User: The target is a YhcH/YjgK/YiaL family protein from Clostridium.

Target sequence: MIFGDINNLGDMEKSLPGPILKTINYLKNNDFLNMKAGVYEIEGNDIFAQVIDATTKEKNDAKPEVHKKYIDVQFSVEGKEKIGFARDTGNNKITEDLLDEKDIKFYENAENEIDLIMKPGNFAVLFPNDVHRPACSVGTPESIRKVIVKVNTALL

Starting minibinder: RLYEKVLLRLEDELTDEEFEEAGEFFFSNFESYESQGADEEEAEAFAESVIPLARKFIEERRKAQQ

Computed backbone of the complex, before any changes:
């Protein structure tokens, strides 16, 4: 997992894989507040963006998840979000396994979960072995805008 | 159900194999979107935005097979 701020990358750019750096540059160069929610192509079906309007929820109402085919680059545009993060231990109870059909698997809970506080400009790069519980409230439920860029693992 | 309605719009345009491949792409988009707490209207509008990309995906695969 990589956690950063597009307004303060520093030397991190030197350490990012090419496809991830391309994604970070896309996030810097677009005005997502003035874009319509929906799906946008960056590089065919290998890299594409999802502009999402959502309402945050209580942590216990959100499910921890993993992906296999795509890396998630999650980016905060407006509002505050808590994303639970853990390394996948292999010991978490699976509630639903849709990796082959839908590129997603859900757990009941994740061991050693920590909270990532997402504020506007923050991003999190979540690889296949990074369990994440998205859309959790920092305080009470609130409206957020976020971008999720999907990056095909085959590009790495 | 929303992703099923979107896929059904393309069903007559696609072979069974193409329909399955488009399904993987759509499901990847829809499950991520739904887990973010979007409501049904937002999910439907989001699904509508996927149609042009799915058509482009299939067209590119058809060219590669020629």
């Amino acid at each position: 997992m990589i956690f950063g701020d597009i307004n303060n990358l520093g030397d991190m750019e030197k350490s990012l894989p090419g496809p991830i750096l391309k994604t970070i540059n896309y996030l810097k160069n677009n005005d997502f507040l003035n874009m319509k929610a929906g799906v946008y192509e960056i590089e065919g079906n290998d890299i594409f963006a999802q502009v999402i309007d959502a309402t945050t929820k209580e942590k216990n109402d959100a499910k921890p998840e993993v992906h296999k085919k795509y890396i998630d680059v999650q980016f905060s545009v407006e509002g505050k979000e808590k994303i639970g993060f853990a390394r996948d231990t292999g010991n978490n109870k699976i509630t639903e396994d849709l990796l082959d059909e839908k590129d997603i698997k859900f757990y009941e809970n994740a061991e050693n979960e920590i909270d990532l506080i997402m504020k506007p400009g923050n991003f999190a790069v979540l690889f296949p072995n990074d369990v994440h519980r998205p859309a959790c409230s920092v305080g009470t439920p609130e409206s957020i805008r976020k971008v999720i860029v999907k990056v095909n693992t085959a590009l790495l | 159900r929303l992703y099923e309605k979107v896929l059904l719009r393309l069903e007559d345009e696609l072979t069974d194999e193409e329909f399955e491949e488009a399904g993987e792409f759509f499901f990847s988009n829809f499950e991520s979107y739904e887990s973010q707490g979007a409501d049904e209207e937002e999910a439907e509008a989001f699904a509508e935005s996927v149609i042009p990309l799915a058509r482009k995906f299939i067209e590119e695969r058809r060219k590669a097979q020629q």

Model: Every structure and outcome here comes from computed predictions, not from measured affinities.

User: The first candidate makes binder mutations Gln36Asn and Leu53Tyr. Gln36, in helix 2, rests against target Ile52, Pro134 and Ile148 and hydrogen-bonds to Lys146. Leu53, in helix 3, touches target Val39. What happens?

Model: Predicted affinity decreases, so the starting design remains the template, the best design so far. No reliable binding arrangement emerges, so contacts cannot show which mutation is responsible.

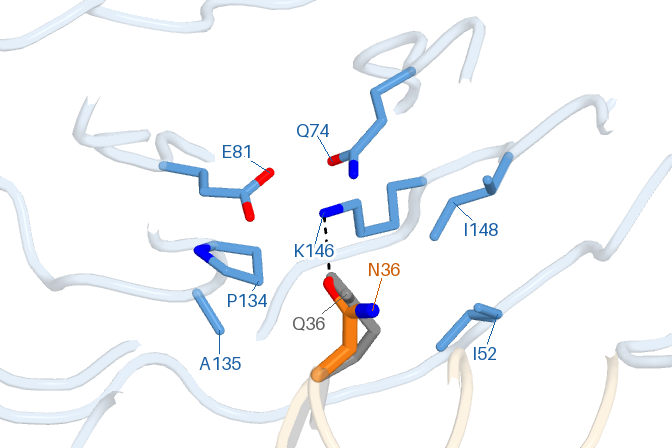
Gln36Asn near target Ile52, Pro134, Lys146 and Ile148, with the old side chain gray, the new one orange and target residues blue. Here and below, any dashes link polar atoms that lie close in one sampled model; only those that persist from model to model count as bonds in the text.

User: What about Leu53Tyr with Ser32Asn? Ser32, in helix 2, only grazes target Gln50, Ile148 and Lys150.

Model: This pair is predicted to weaken binding greatly and is dropped. Again the binder's placement is uncertain. Both candidates share Leu53Tyr, hinting that a bulky ring fits poorly near target Val39.

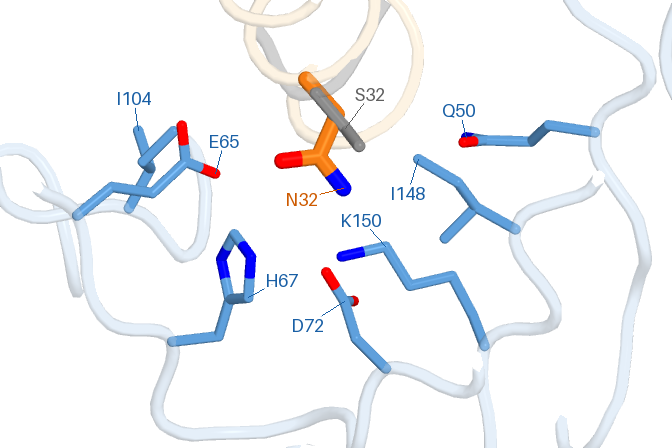
Ser32Asn near target Gln50, Ile148 and Lys150.

User: And Phe27Tyr with Pro52Ala? Phe27, in helix 2, lies against target Glu101 and Lys102, while the binder's Pro52, in helix 3, has no lasting target contact.

Model: Predicted affinity increases, and both mutations enter the template. Tyr27 keeps the contact with target Lys102. Binder Asp39 gains a backbone hydrogen bond with target Asp53, and binder Leu53 reaches target Glu41, although binder Tyr3 and Phe25 each lose an interaction. Removing proline may regularize helix 3, but neither mutation is tested alone here.

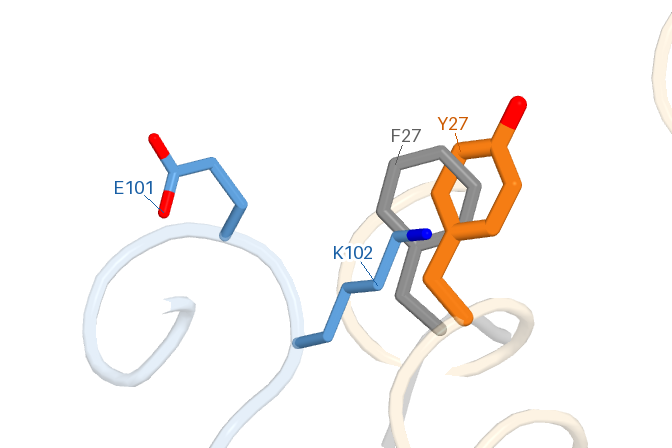
Phe27Tyr beside target Glu101 and Lys102.

User: How does Glu24Lys fare? Glu24, in helix 2, brushes target Asp100 and Glu101.

Model: It is predicted to strengthen binding and is kept. Lys24 only skims target Glu101, so the benefit probably comes from a better charge match near this acidic patch.

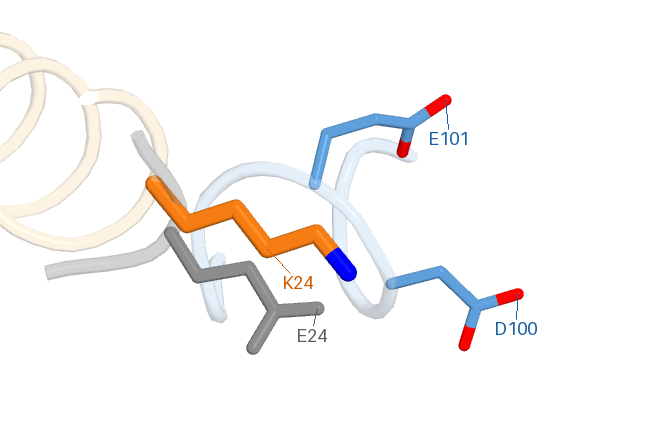
Glu24Lys near target Asp100 and Glu101.

User: Suppose Ser32Asn and Gln36Asn come together. Ser32 now hydrogen-bonds to target Gln50, and Gln36 still meets target Ile52, Pro134, Lys146 and Ile148.

Model: Together they increase predicted affinity and join the template. Asn32 trades its hydrogen bond for light contacts with target Gln50, Glu65, His67, Ile104 and Lys150. The shorter Asn36 nestles against target Pro134, Lys146 and Ile148, keeping the Lys146 hydrogen bond. This casts more suspicion on Leu53Tyr, though the template has changed and the asparagines may depend on each other.

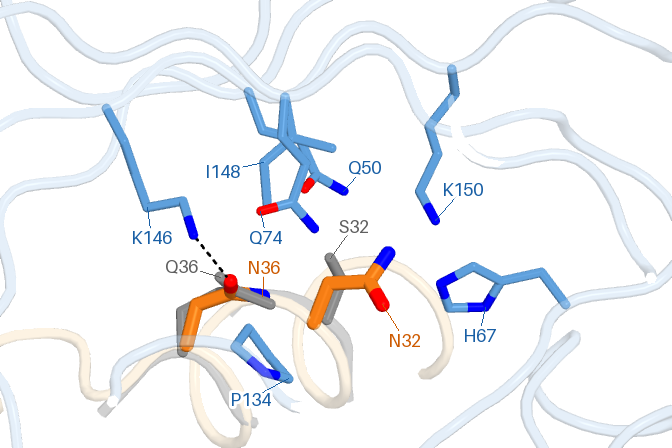
Ser32Asn and Gln36Asn among target Gln50, His67, Pro134, Lys146 and Ile148.

User: What does Ala38Gly do? Ala38, in the loop between helices 2 and 3, lightly touches target Ile52, Asp53 and Ala54.

Model: Predicted affinity increases, making this the template. Gly38 has the same faint contacts, while binder Asp39 gains a hydrogen bond to the backbone of target Thr55. Glycine's flexibility probably lets the loop settle against the target strand.

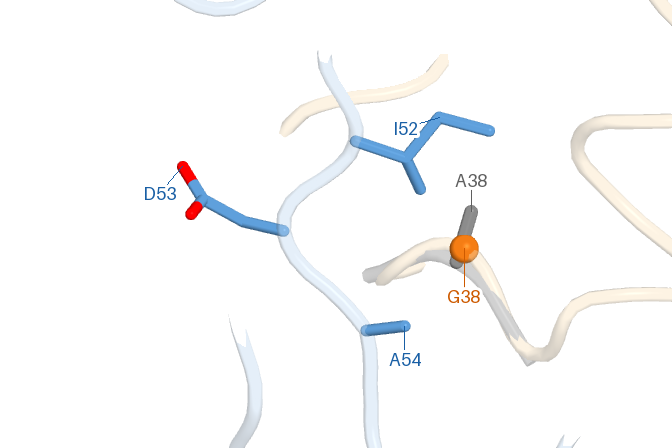
Ala38Gly beside target Ile52, Asp53 and Ala54.

User: And Gly38Ile, placing a branched side chain where glycine grazes those three target residues?

Model: Predicted affinity decreases sharply, so glycine stays. Ile38 presses on target Ile52, but binder Ser28, Ser35 and Asn36 lose their packing against target Lys102, Phe106 and Ile148, respectively. A stiffer, bulkier loop may unseat helix 2.

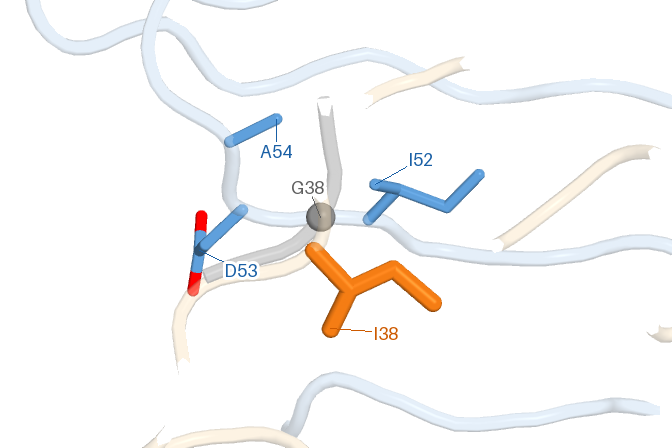
Gly38Ile beside target Ile52, Asp53 and Ala54.

User: Gly38Phe puts an aromatic ring at the same lightly touching position. What follows?

Model: It is predicted to weaken binding greatly and is discarded. Phe38 finds no steady partner, binder Ser35 and Asn36 lose the same packing, and binder Gly37 loses its backbone hydrogen bond with target Thr55. The ring seems to disturb the loop.

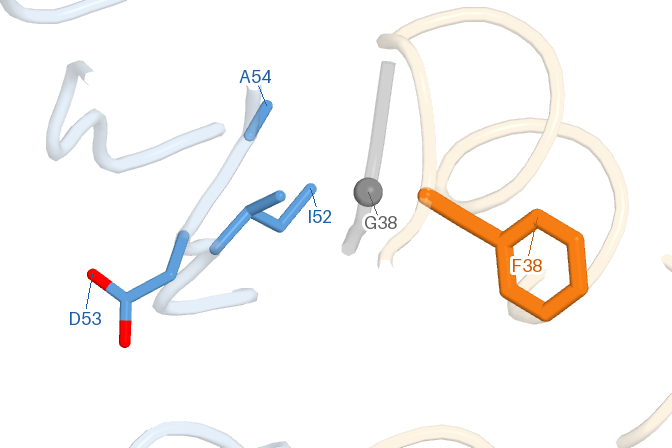
Gly38Phe near target Ile52, Asp53 and Ala54.

User: What about Gly37Leu, at the loop residue whose backbone bonds to target Thr55?

Model: There is a large decrease in predicted affinity, and the template stands. The candidate cannot be placed confidently. The loop may need a backbone shape that glycine adopts easily and leucine does not.

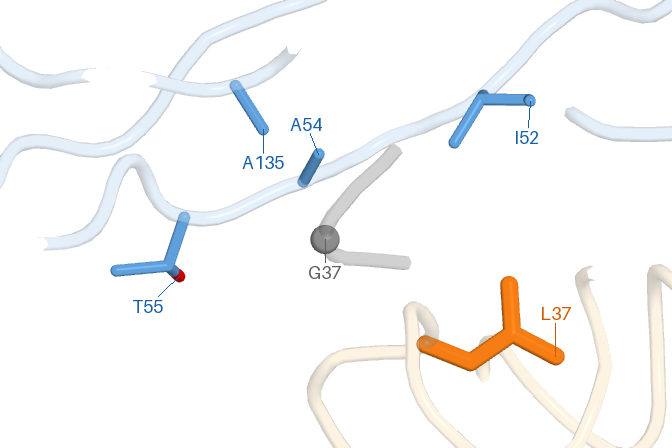
Gly37Leu, overlaid on the template's pose, near target Ile52, Ala54, Thr55 and Ala135.

User: How about Glu31Phe with Asn36Ile? Glu31, in helix 2, forms a salt bridge with target Lys102 and touches Ile104 and Phe106. Asn36 bonds to target Lys146 beside Pro134 and Ile148.

Model: The pair is predicted to weaken binding severely and is not kept. The binder shifts, Phe31 has no stable contact, and Ile36 merely brushes target Ile52 and Asp53. Losing polar partners for both lysines is a plausible cause, but the mutations' effects cannot be separated.

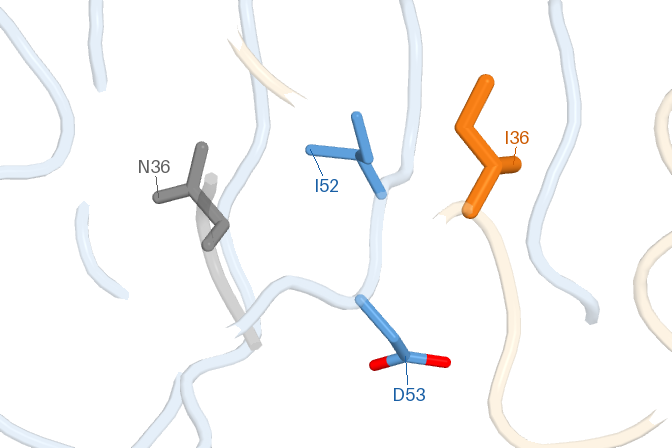
Asn36Ile near target Ile52 and Asp53, with the old binder overlaid on the new pose.

User: Glu42, in helix 3, sits against target Asp53, another negative charge. What does Glu42Arg do?

Model: Predicted affinity is about the same, so the template keeps Glu42. Arg42 does form a salt bridge with target Asp53, and the contacts do not explain why this brings no gain.

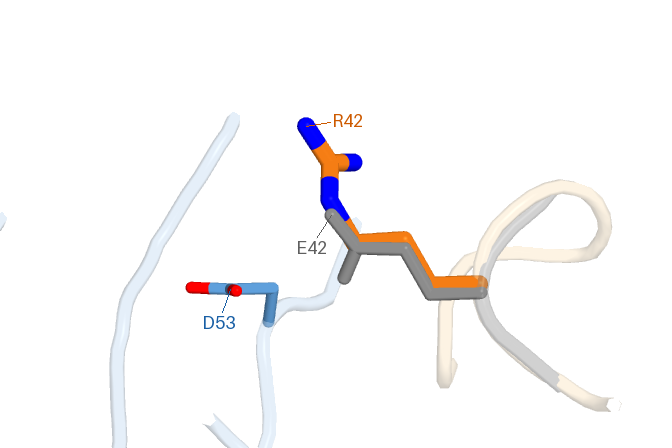
Glu42Arg beside target Asp53.

User: And Gly37Tyr, replacing the glycine that pairs with target Thr55?

Model: Predicted affinity decreases steeply, and Gly37 stays. As with leucine, no dependable arrangement appears, which supports the idea that this turn needs glycine.

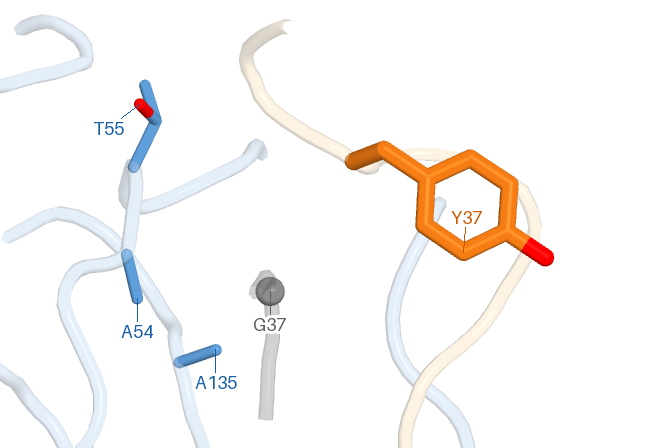
Gly37Tyr, overlaid on the template's pose, near target Ala54, Thr55 and Ala135.

User: Tyr27 leans on target Lys102. What happens on reverting it with Tyr27Phe?

Model: Predicted binding is essentially unchanged, and Tyr27 remains. Phe27 makes the same contact, so the hydroxyl looks dispensable. That suggests Pro52Ala supplies the earlier pair's gain.

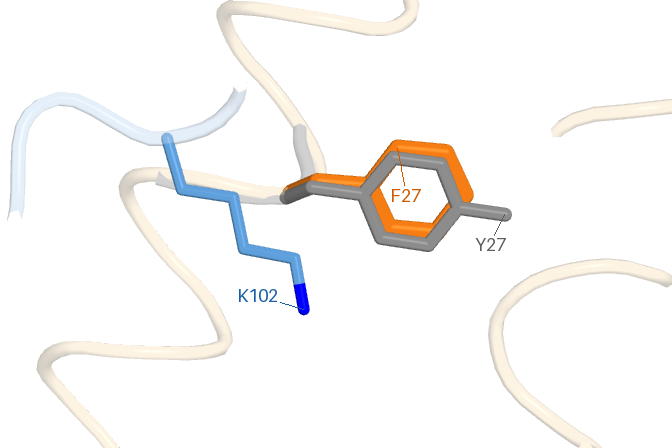
Tyr27Phe beside target Lys102.

User: What about Asn36Ala with Asp39Asn? Asn36 contacts target Pro134, Lys146 and Ile148. Asp39, in the binder's loop, touches target Ala54 and hydrogen-bonds to Asp53 and Thr55.

Model: Predicted affinity holds roughly level, leaving the template as it is. Ala36 makes only light contacts and loses the bond to target Lys146. Asn39 keeps the loop's interactions and adds a hydrogen bond to the backbone of target Asp53. A loss and a gain may cancel, or both may matter little.

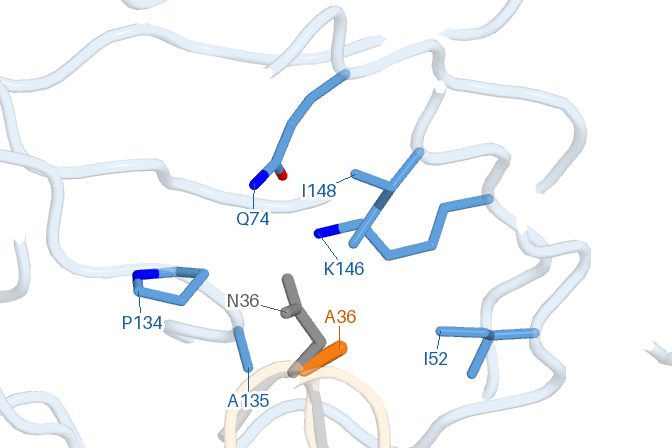
Asn36Ala near target Ile52, Pro134, Lys146 and Ile148.

User: How does Gly38Asp fare, where glycine skims target Ile52, Asp53 and Ala54?

Model: It is predicted to weaken binding greatly and is set aside, with no reliable placement. Repulsion from target Asp53 may contribute, but alanine, isoleucine and phenylalanine also trail glycine, so loop geometry is the likelier common cause.

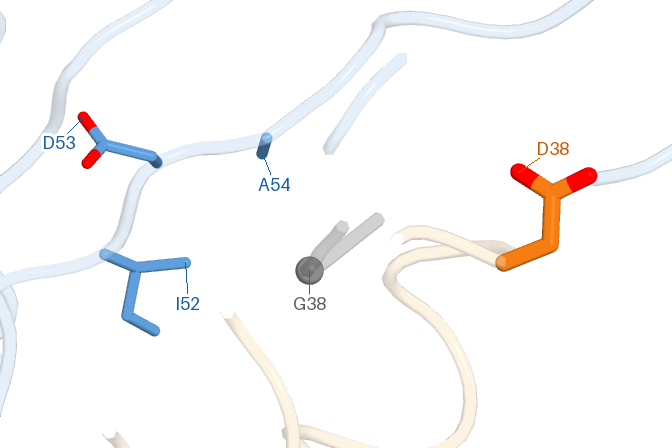
Gly38Asp, overlaid on the template's pose, beside target Ile52, Asp53 and Ala54.

User: And Lys24Gln with Phe46Asn? Lys24 grazes target Asp100 and Glu101. Phe46, in helix 3, covers target Gly38, Val39 and Gln50.

Model: Predicted affinity decreases, so neither is kept. Gln24 retains the faint contacts. Asn46 exchanges the ring's packing for a hydrogen bond to target Gln50, while binder Asn29 loses its own bond to that residue. Lost aromatic packing, lost positive charge or both could be responsible.

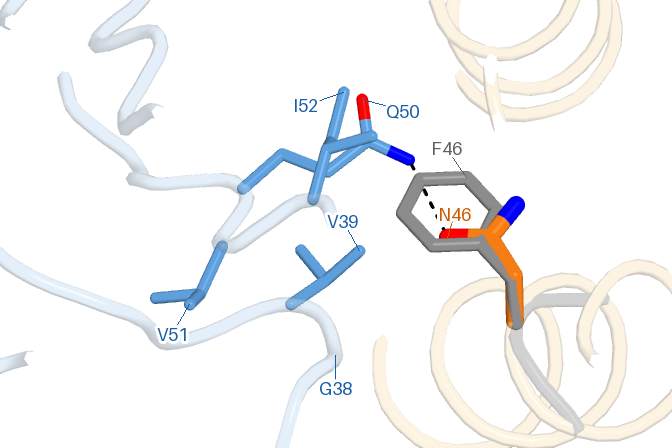
Phe46Asn near target Gly38, Val39 and Gln50.

User: Which design is best overall?

Model: It is the template carrying Glu24Lys, Phe27Tyr, Ser32Asn, Gln36Asn, Ala38Gly and Pro52Ala. Its predicted affinity is far above the starting design's, and its interface is modelled with confidence.

Final sequence: RLYEKVLLRLEDELTDEEFEEAGKFFYSNFENYESNGGDEEEAEAFAESVIALARKFIEERRKAQQ

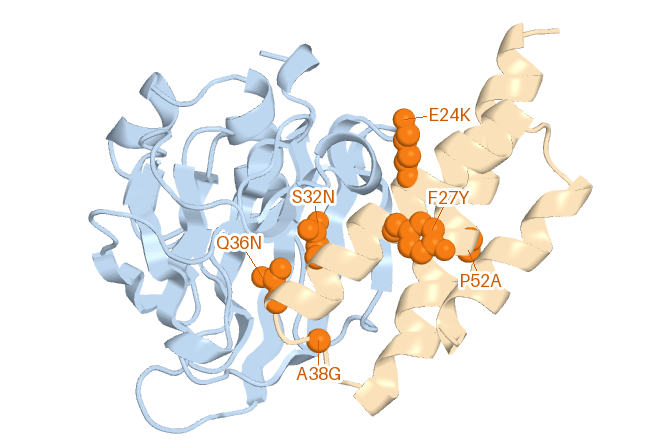
The final complex, with the target pale blue, the binder pale orange and side chains that differ from the start as orange spheres.

User: What does this target want from a binder?

Model: The predictions favor two helices joined by a loop that hydrogen-bonds along target Asp53 to Thr55. That loop does best with glycines at binder positions 37 and 38, with aspartate or asparagine making the bonds at 39.

In helix 2, they favor polar partners for the target's lysines, with Glu31 meeting Lys102 and Asn36 meeting Lys146, although alanine at 36 is tolerated alongside Asn39. Binder Asn29 and Ser35 bond to target Gln50 and Glu65, and Asn32 is favored in company with Asn36. Either phenylalanine or tyrosine serves at binder position 27, and lysine beats glutamate at 24, near the acidic patch.

In helix 3, the favored design sets hydrophobic Phe46, Val50 and Leu53 around target Val39, pairs Lys56 with target Glu41, and has alanine instead of proline at 52.

The predictions argue most clearly against replacing either loop glycine. On the less certain evidence of paired mutations, they also discourage tyrosine at binder position 53, hydrophobic replacements at 31 and 36 together, and giving up the ring at 46 along with the charge at 24.